The site on this MecI family transcriptional regulator from Actinomycetota posed a problem of mixed chemistry. Its helices, strands and loops placed aromatic and aliphatic side chains among hydroxyls and charges, so a nanobody had to cover greasy patches without leaving the polar groups beside them unpaired. Every structure and outcome here was computed, and none was tested by experiment.

Target sequence: MAKRNKQLQGLLGPLETDVMEMVWRLGDATVRDVHEELRNRRDLAYTTIMTTMARLASKGLLERDTSGLAHRYRPTVSREVYAKSTVTSVVDWLVQSFPEPAMSYFVEKIDDSGDPDVLSALRASIDAQRSDEDD

Starting nanobody: QVQLVETGGGLVQPGGSLKLSCAASGSISSFLHMGWYRQAPGKQRELVATMFSAGGTVSEDSVKGRFTISRDNAKNTVYLQMNSLKPEDTAVYYCNALRLVGSEREYWGQGTQVTVSS

Folding the sequences together gives this model.
Amino acid sequence: MAKRNKQLQGLLGPLETDVMEMVWRLGDATVRDVHEELRNRRDLAYTTIMTTMARLASKGLLERDTSGLAHRYRPTVSREVYAKSTVTSVVDWLVQSFPEPAMSYFVEKIDDSGDPDVLSALRASIDAQRSDEDD
Amino acid sequence: QVQLVETGGGLVQPGGSLKLSCAASGSISSFLHMGWYRQAPGKQRELVATMFSAGGTVSEDSVKGRFTISRDNAKNTVYLQMNSLKPEDTAVYYCNALRLVGSEREYWGQGTQVTVSS
Repeated sequence: MAKRNKQLQGLLGPLETDVMEMVWRLGDATVRDVHEELRNRRDLAYTTIMTTMARLASKGLLERDTSGLAHRYRPTVSREVYAKSTVTSVVDWLVQSFPEPAMSYFVEKIDDSGDPDVLSALRASIDAQRSDEDD
Repeated sequence: QVQLVETGGGLVQPGGSLKLSCAASGSISSFLHMGWYRQAPGKQRELVATMFSAGGTVSEDSVKGRFTISRDNAKNTVYLQMNSLKPEDTAVYYCNALRLVGSEREYWGQGTQVTVSS
């Protein structure tokens, strides 16, 4: 269901991200725990949080434990593994989809660091990629 | 338009083994995670095992210790090694992949039947 997502969003929605950050911080959480933690920043119904957490579980990002009276959710992977996976998957998609703009952006970011050796290596990598495409 | 194609399903006796393969028609490094779901008749589809691109894995409790997910990025393929199969593992197994970006984000294979019976 992509009604509200634009083609260029690229990441989980803002609410899904907030929920995941909360569950990583809490370690495991009920819908009530997350709803209470988010009340100060968002005026959201309990059922909206419940639906979001169930959707994250169906996406494989949360596990639901139904053995108790209240369903408890915990992350399937650490925040660190998720963050690294997110970076890897998004960057690889960008390089595959828009190789020249993606590499140019990375050169700019390394240039901001001011290390000329890194800049030279990155520019050589970009030039090698462009030559492969021109064949 | 990445396509996912499962192979390796079949009929096997209880205690037997099967290895499922899911070959993608393009690079799998752009997926957040890729893995396997299954659906038995009259039941909801459930997660079996999935692997995140950074290597973290998740498995359903009922298959822990019996099923192992692995991948070969060079072949754009994810594998599910299923050991000690039980009749309750009988289901259609679907390859699934999730991408965070692009116009198409969730991908499913056509499914492969696994049947465990005497």

Numbering ran sequentially along each chain, not by an antibody scheme. All replacements were in the binder, and each variant was made from and compared with the best so far, called the working design.

## Variant 1: L32I, F52S, S103E

In the binder's CDR1, Leu32 lay against target Tyr82 and Ser85, while Phe52 in CDR2 covered target Leu61, Val77 and Ser85. Ser103 in CDR3 had no stable partner. Predicted affinity decreased sharply, and no reliable binding arrangement emerged. Losing the aromatic ring was a plausible cause, though the three replacements were not separated.

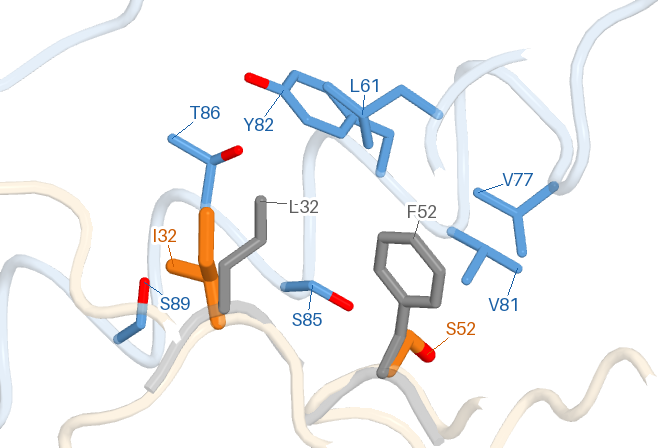
F52S and L32I are overlaid on the earlier pose near target Leu61, Val77, Tyr82 and Ser85, with old side chains gray, new ones orange and target residues blue. The close-ups each come from a single predicted structure, whose polar contacts are dashed; some don't hold up in repeat predictions, and the text doesn't count them.

## Variant 2: S29R, V58N

Ser29 in CDR1 hydrogen-bonded to target Asp92 and Gln96, and Val58 in CDR2 rested on target Thr76. Computed binding went up, making this the working design. Arg29 gave up the hydrogen bonds but lay against Asp92, while Asn58 kept Thr76 and added a hydrogen bond to target Glu63. Either replacement may have suited its acidic neighbor better.

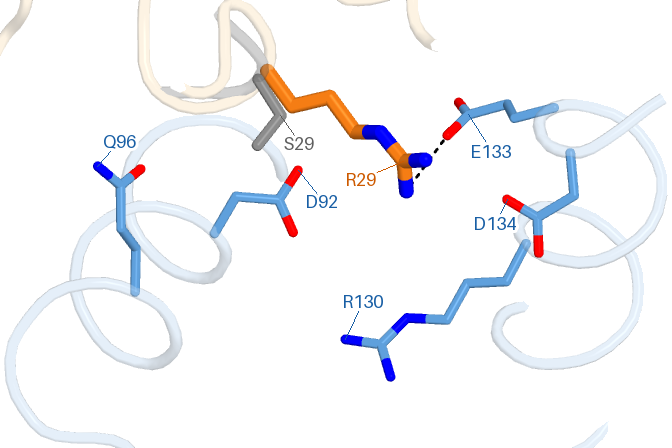
S29R is shown with target Asp92, Gln96, Glu133 and Asp134.

## Variant 3: S30Y, R105K

Ser30 in CDR1 touched target Trp93, and Arg105 in CDR3 touched target Gly10. The replacements were expected to hurt. Tyr30 reached target Asp92, Trp93 and Gln96, hydrogen-bonding to the last, but Lys105 found no lasting partner. Binder Arg29 lost Asp92 and binder Arg99 lost Trp93, suggesting that the ring gained contacts at its neighbors' expense.

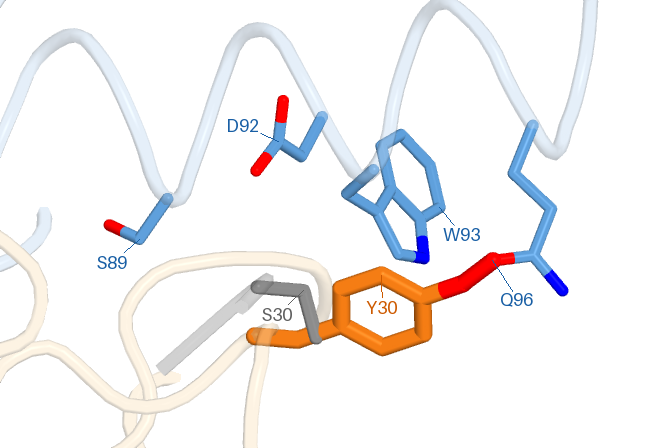
S30Y is shown with target Asp92, Trp93 and Gln96.

## Variant 4: R29Y, F52N

Binder Arg29 sat against target Asp92, and Phe52 against target Leu61, Val77 and Ser85. Computed binding went down steeply. The nanobody adopted a different pose, with Tyr29 on target Thr88 and hydrogen-bonded to Asp92, and Asn52 on target Thr76 and hydrogen-bonded to Glu63. These polar contacts probably could not make up for the lost hydrophobic packing.

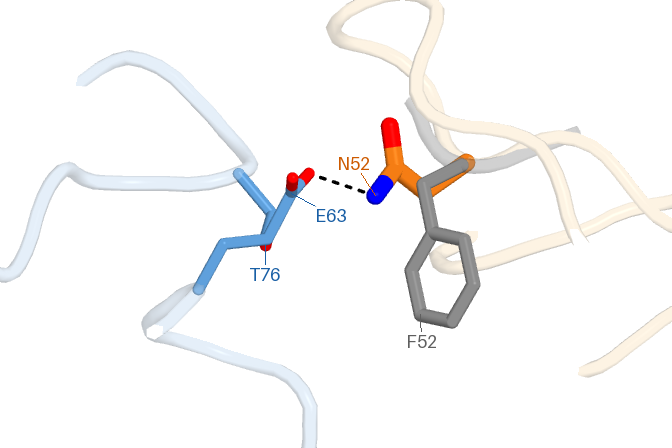
F52N is shown near target Glu63 and Thr76, with the old binder overlaid on the new pose.

## Variant 5: F31L, R105H

Phe31 in CDR1 only grazed target Ser89, while Arg105 met target Gly10. A large decrease in predicted affinity followed. The pose shifted: His105 and binder Gly102 engaged target Gln9, Leu31 had no stable contact, and binder Ser30, Leu32 and Phe52 lost target Trp93, Tyr82 and Leu61, respectively. Phe31 may have supported the shape of its loop.

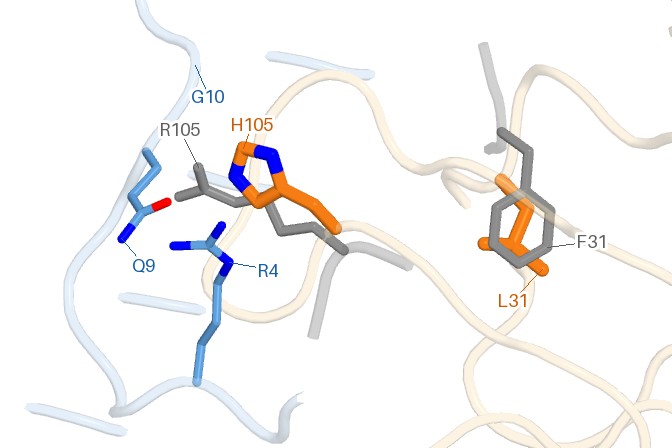
R105H and F31L are shown with target Arg4, Gln9 and Gly10, with the old binder overlaid on the new pose.

## Variant 6: F52T, L100N, G102V

Phe52 covered the target's Leu61 and Val77 patch. In CDR3, Leu100 contacted target Leu11, Thr86 and Val90, and Gly102 brushed target Trp93. The combination was expected to hurt badly and gave no dependable pose. Making two hydrophobic contact residues polar was the likeliest explanation.

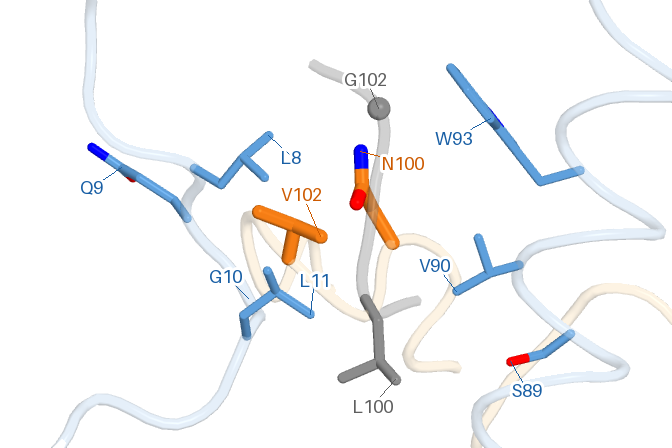
G102V and L100N are overlaid on the earlier pose near target Leu11, Val90 and Trp93.

## Variant 7: A54Q, S59G

In CDR2, Ala54 fitted against target Lys84 and Ser85, its backbone hydrogen-bonded to the latter, and Ser59 skimmed target Glu63. Predicted affinity decreased. Gln54 kept alanine's contacts and added a hydrogen bond to target Thr88. However, binder Ser53 lost its bonds to Thr88 and the Ser85 backbone, and binder Asn58 lost its bond to Glu63. Glutamine may have competed with Ser53, or glycine may have loosened the loop.

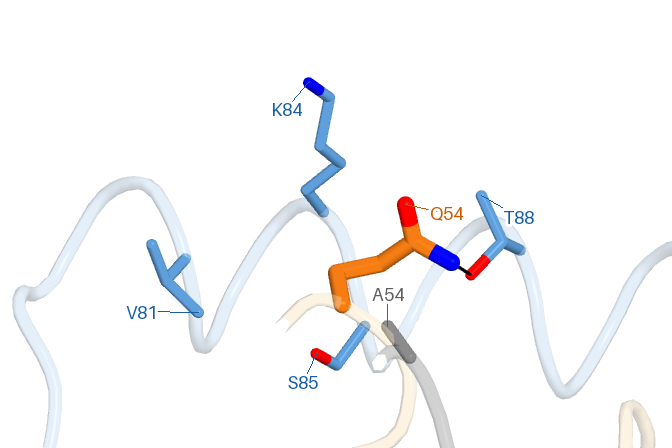
A54Q is shown with target Lys84, Ser85 and Thr88.

## Variant 8: S30D, F31H

Binder Ser30 rested on target Trp93, with Phe31 marginally touching target Ser89. Computed binding went far down. In a different pose, Asp30 only skimmed target Ser85 and Thr88, and His31 met target Val81. A negative charge near target Asp92, or loss of the phenylalanine's support, could have unsettled CDR1.

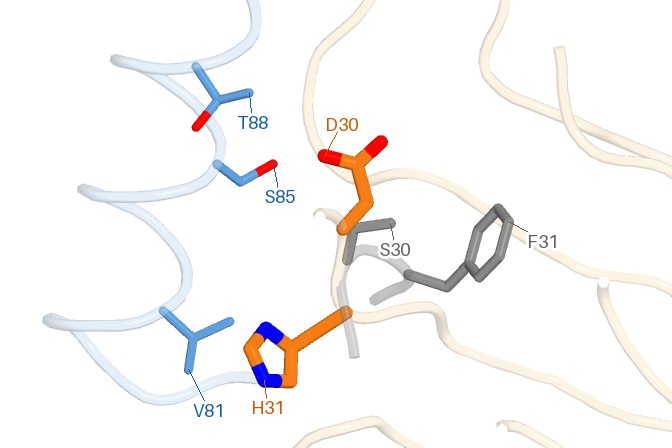
S30D and F31H are shown near target Val81, Ser85 and Thr88, with the old binder overlaid on the new pose.

## Variant 9: S27I, L32G, V101F

Ser27 in CDR1 grazed target Gln96, Leu32 met target Tyr82 and Ser85, and Val101 in CDR3 lay on target Val90 and Trp93. Predicted affinity decreased greatly, and the nanobody could not be placed reliably. Glycine removed a packing side chain, and phenylalanine may have been too large for valine's space.

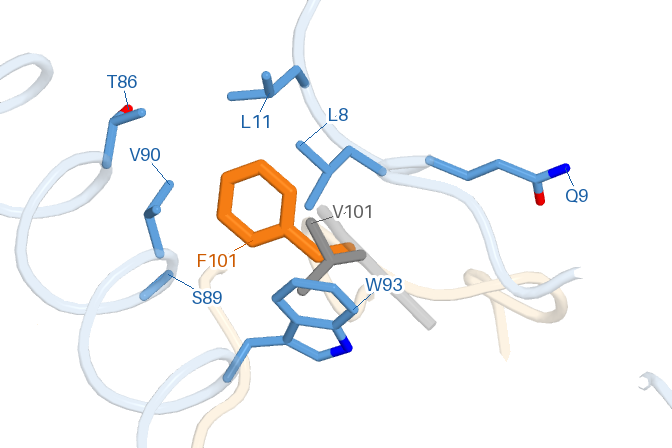
V101F is shown with target Leu11, Val90 and Trp93.

## Variant 10: L32S, G102F

Binder Leu32 leaned on target Tyr82 and Ser85, and Gly102 just reached target Trp93. This pair was expected to hurt severely, leaving the binding arrangement uncertain. Serine probably could not reproduce leucine's fit, although a bulky ring in CDR3 could also have interfered.

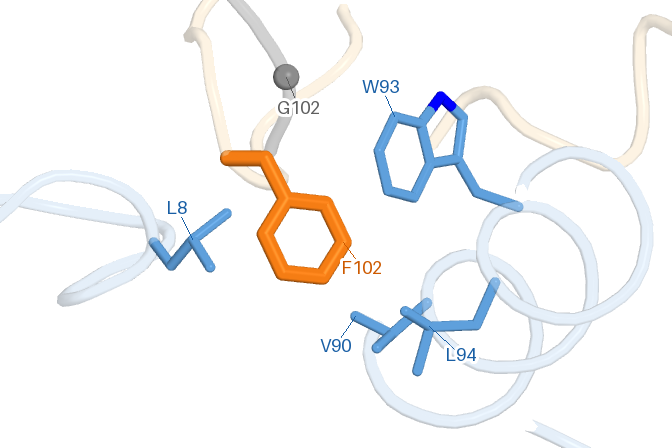
G102F is shown with target Leu8, Val90, Trp93 and Leu94.

## Variant 11: S53Y, T57Y, N58E

In CDR2, Ser53 hydrogen-bonded to target Thr88 and the Ser85 backbone. Thr57 brushed target Thr76, which Asn58 contacted while bonding to target Glu63. Computed binding dropped sharply, with no trustworthy pose. Tyrosine at 53 may have crowded the target helix, and Glu58 may have repelled Glu63.

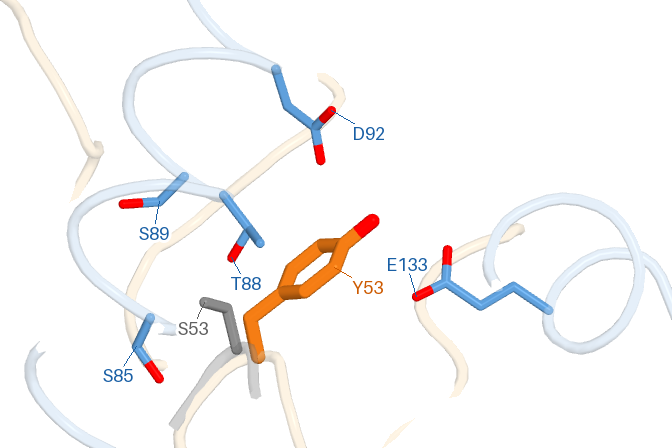
S53Y is overlaid on the earlier pose near target Ser85, Thr88, Ser89 and Asp92.

## Variant 12: L32P, S53E, L100S

Binder Leu32 touched target Tyr82 and Ser85, Ser53 bonded to target Ser85 and Thr88, and Leu100 met target Leu11, Thr86 and Val90. Predicted affinity fell far below the working design's. In a shifted pose, Pro32 contacted target Leu11, Ser85 and Ser89, Glu53 hardly engaged, and the Ser100 backbone bonded to Ser89. CDR1 also lost packing on target Asp92 and Trp93. Removing both leucines and the serine's hydrogen bonds probably unseated the loops.

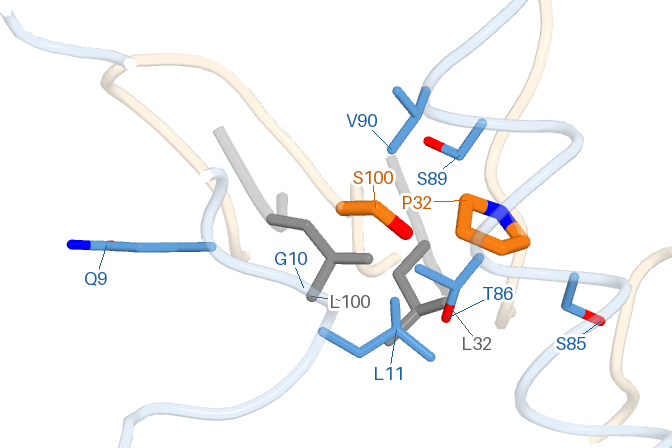
L100S and L32P are shown with target Leu11, Ser85, Ser89 and Val90.

## Variant 13: R29S, T57I, N58V

Binder Arg29 touched target Asp92, Thr57 grazed target Thr76, and Asn58 engaged target Glu63 and Thr76. Computed binding went down. Ser29 and Val58 resumed their starting contacts, and Ile57 had no steady partner. Framework Asp61 lost a salt bridge to target Arg74, along with close approaches to two target acids. Undoing variant 2 plausibly explained the decline, though T57I could have contributed.

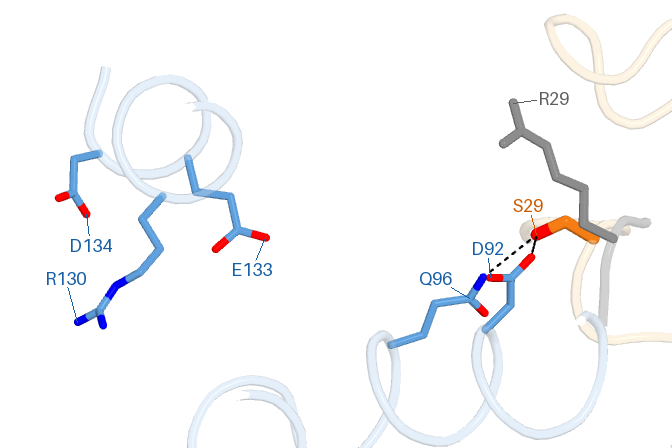
R29S is shown with target Asp92, Gln96, Glu133 and Asp134.

## Variant 14: S30P, R99G

Ser30 in CDR1 and Arg99 in CDR3 both lay against target Trp93. Their replacement was expected to hurt greatly, and no convincing pose was found. Proline restricts a backbone and glycine frees it, so either could have distorted the loops around the tryptophan.

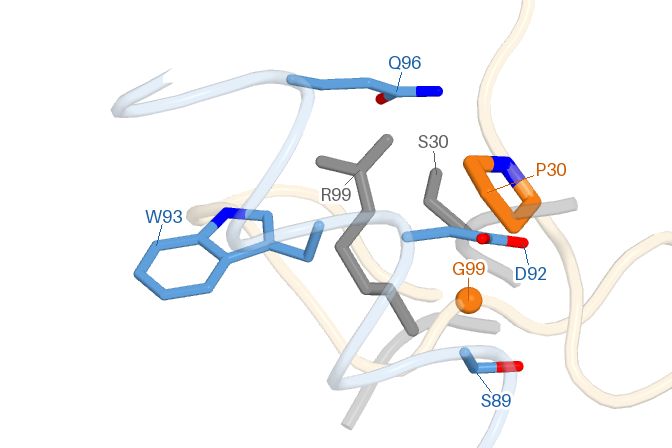
S30P and R99G are shown with target Asp92, Trp93 and Gln96.

## Variant 15: G56D, N58V

Gly56 in CDR2 lightly touched target Val77 and Val81, while Asn58 bonded to target Glu63 and rested on Thr76. Predicted affinity increased, and this became the working design. Asp56 settled against Val81, and Val58 kept only Thr76. Framework Tyr37 gained packing on target Ser58, and binder Ser53 now lay against target Ser85, bonding through its own backbone. The added packing may have outweighed the lost bond to Glu63.

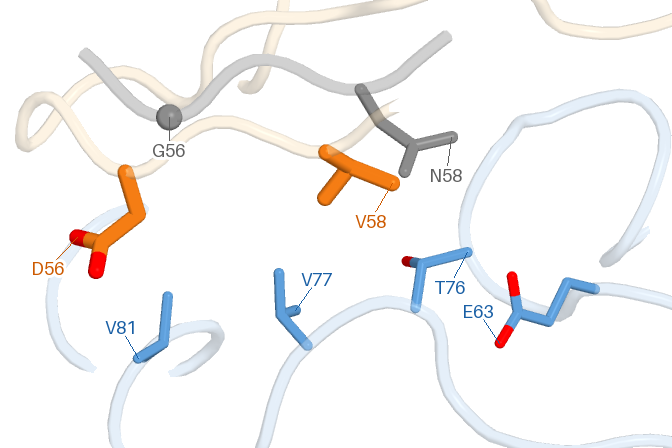
N58V and G56D are shown with target Glu63, Thr76, Val77 and Val81.

## Variant 16: H33Q, S53M

His33 in CDR1 hydrogen-bonded to the backbone of target Lys59, and Ser53 nestled among target Ser85, Thr88 and Ser89. Computed binding went down heavily, without a reliable pose. Methionine was probably too long for the space beside the helix, but the effect of glutamine was not isolated.

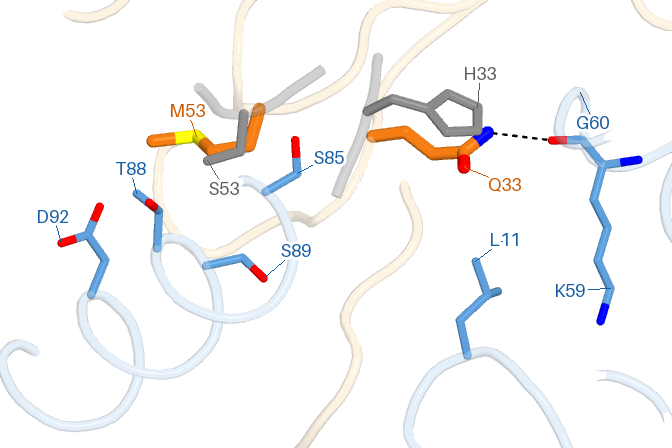
S53M and H33Q are shown with target Lys59, Ser85, Thr88 and Ser89.

## Variant 17: H33N, V58N, G102P

Binder His33 bonded to the target's Lys59 backbone, Val58 touched target Thr76, and Gly102 skimmed target Trp93. The replacements were expected to help, and all three entered the working design. Asn33 preserved the backbone bond, Asn58 regained target Glu63, and Pro102 lay against Trp93. Binder Leu32 gained target Thr86 as Leu100 lost it, and binder Arg99 left Trp93. Proline may have stiffened CDR3 while covering the aromatic ring, but either asparagine could have shared the credit.

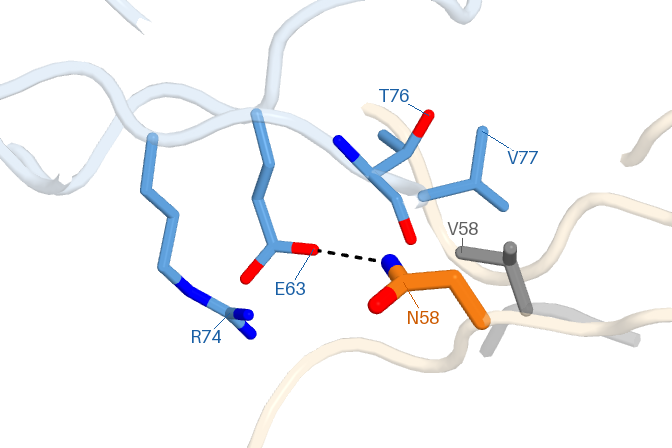
V58N is shown with target Glu63, Arg74 and Thr76.

## Variant 18: S27R, S53A

Binder Ser27 brushed target Gln96, and Ser53 hydrogen-bonded to target Ser85 and Thr88. Predicted affinity was essentially unchanged, so the working design stayed. Arg27 formed a salt bridge with target Asp92 and touched Gln96, and binder Ser30 gained hydrogen bonds to both. Ala53 kept the backbone bond to Ser85 and fitted against target Ser85, Thr88 and Ser89. These gains may have offset the lost hydroxyl, or neither replacement mattered much.

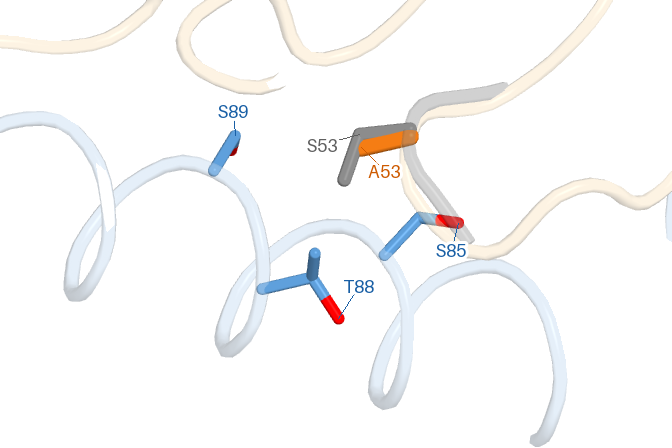
S53A is shown with target Ser85, Thr88 and Ser89.

## The final design

Variant 17 was the best overall, differing from the start by S29R, H33N, G56D, V58N and G102P. Its predicted affinity was far higher than the starting nanobody's, and its interface was modelled with confidence.

Final sequence: QVQLVETGGGLVQPGGSLKLSCAASGSIRSFLNMGWYRQAPGKQRELVATMFSAGDTNSEDSVKGRFTISRDNAKNTVYLQMNSLKPEDTAVYYCNALRLVPSEREYWGQGTQVTVSS

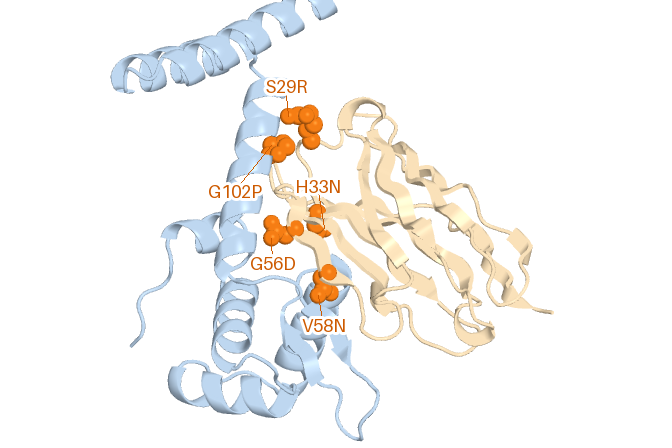
The final complex is shown with the target pale blue, the binder pale orange and side chains that differ from the start as orange spheres.

## What the predictions favored

The predictions favored a hydrophobic center drawn from all three binder loops: Leu32 on target Tyr82, Phe52 on target Leu61 and Val77, Leu100 on target Leu11, and Val101 and Pro102 on target Trp93. Every variant replacing one of the first four fared far worse, although each carried other replacements too.

Beside the target helix bearing Ser85 and Thr88, small side chains were preferred: serine or alanine at binder position 53 and alanine at 54. Around this center, the best design paired Arg29 with target Asp92 in a salt bridge, Asn33 with the target's Lys59 backbone, and Asp56 with target Val81. Both valine and asparagine at binder position 58 appeared in improved variants, so the bond to target Glu63 seemed optional.

The predictions argued against small polar replacements in the hydrophobic center, bulk at binder positions 53 and 54, and disturbing binder Ser30 or Phe31. They favored adding complementary contacts at the edges while leaving the central packing in place.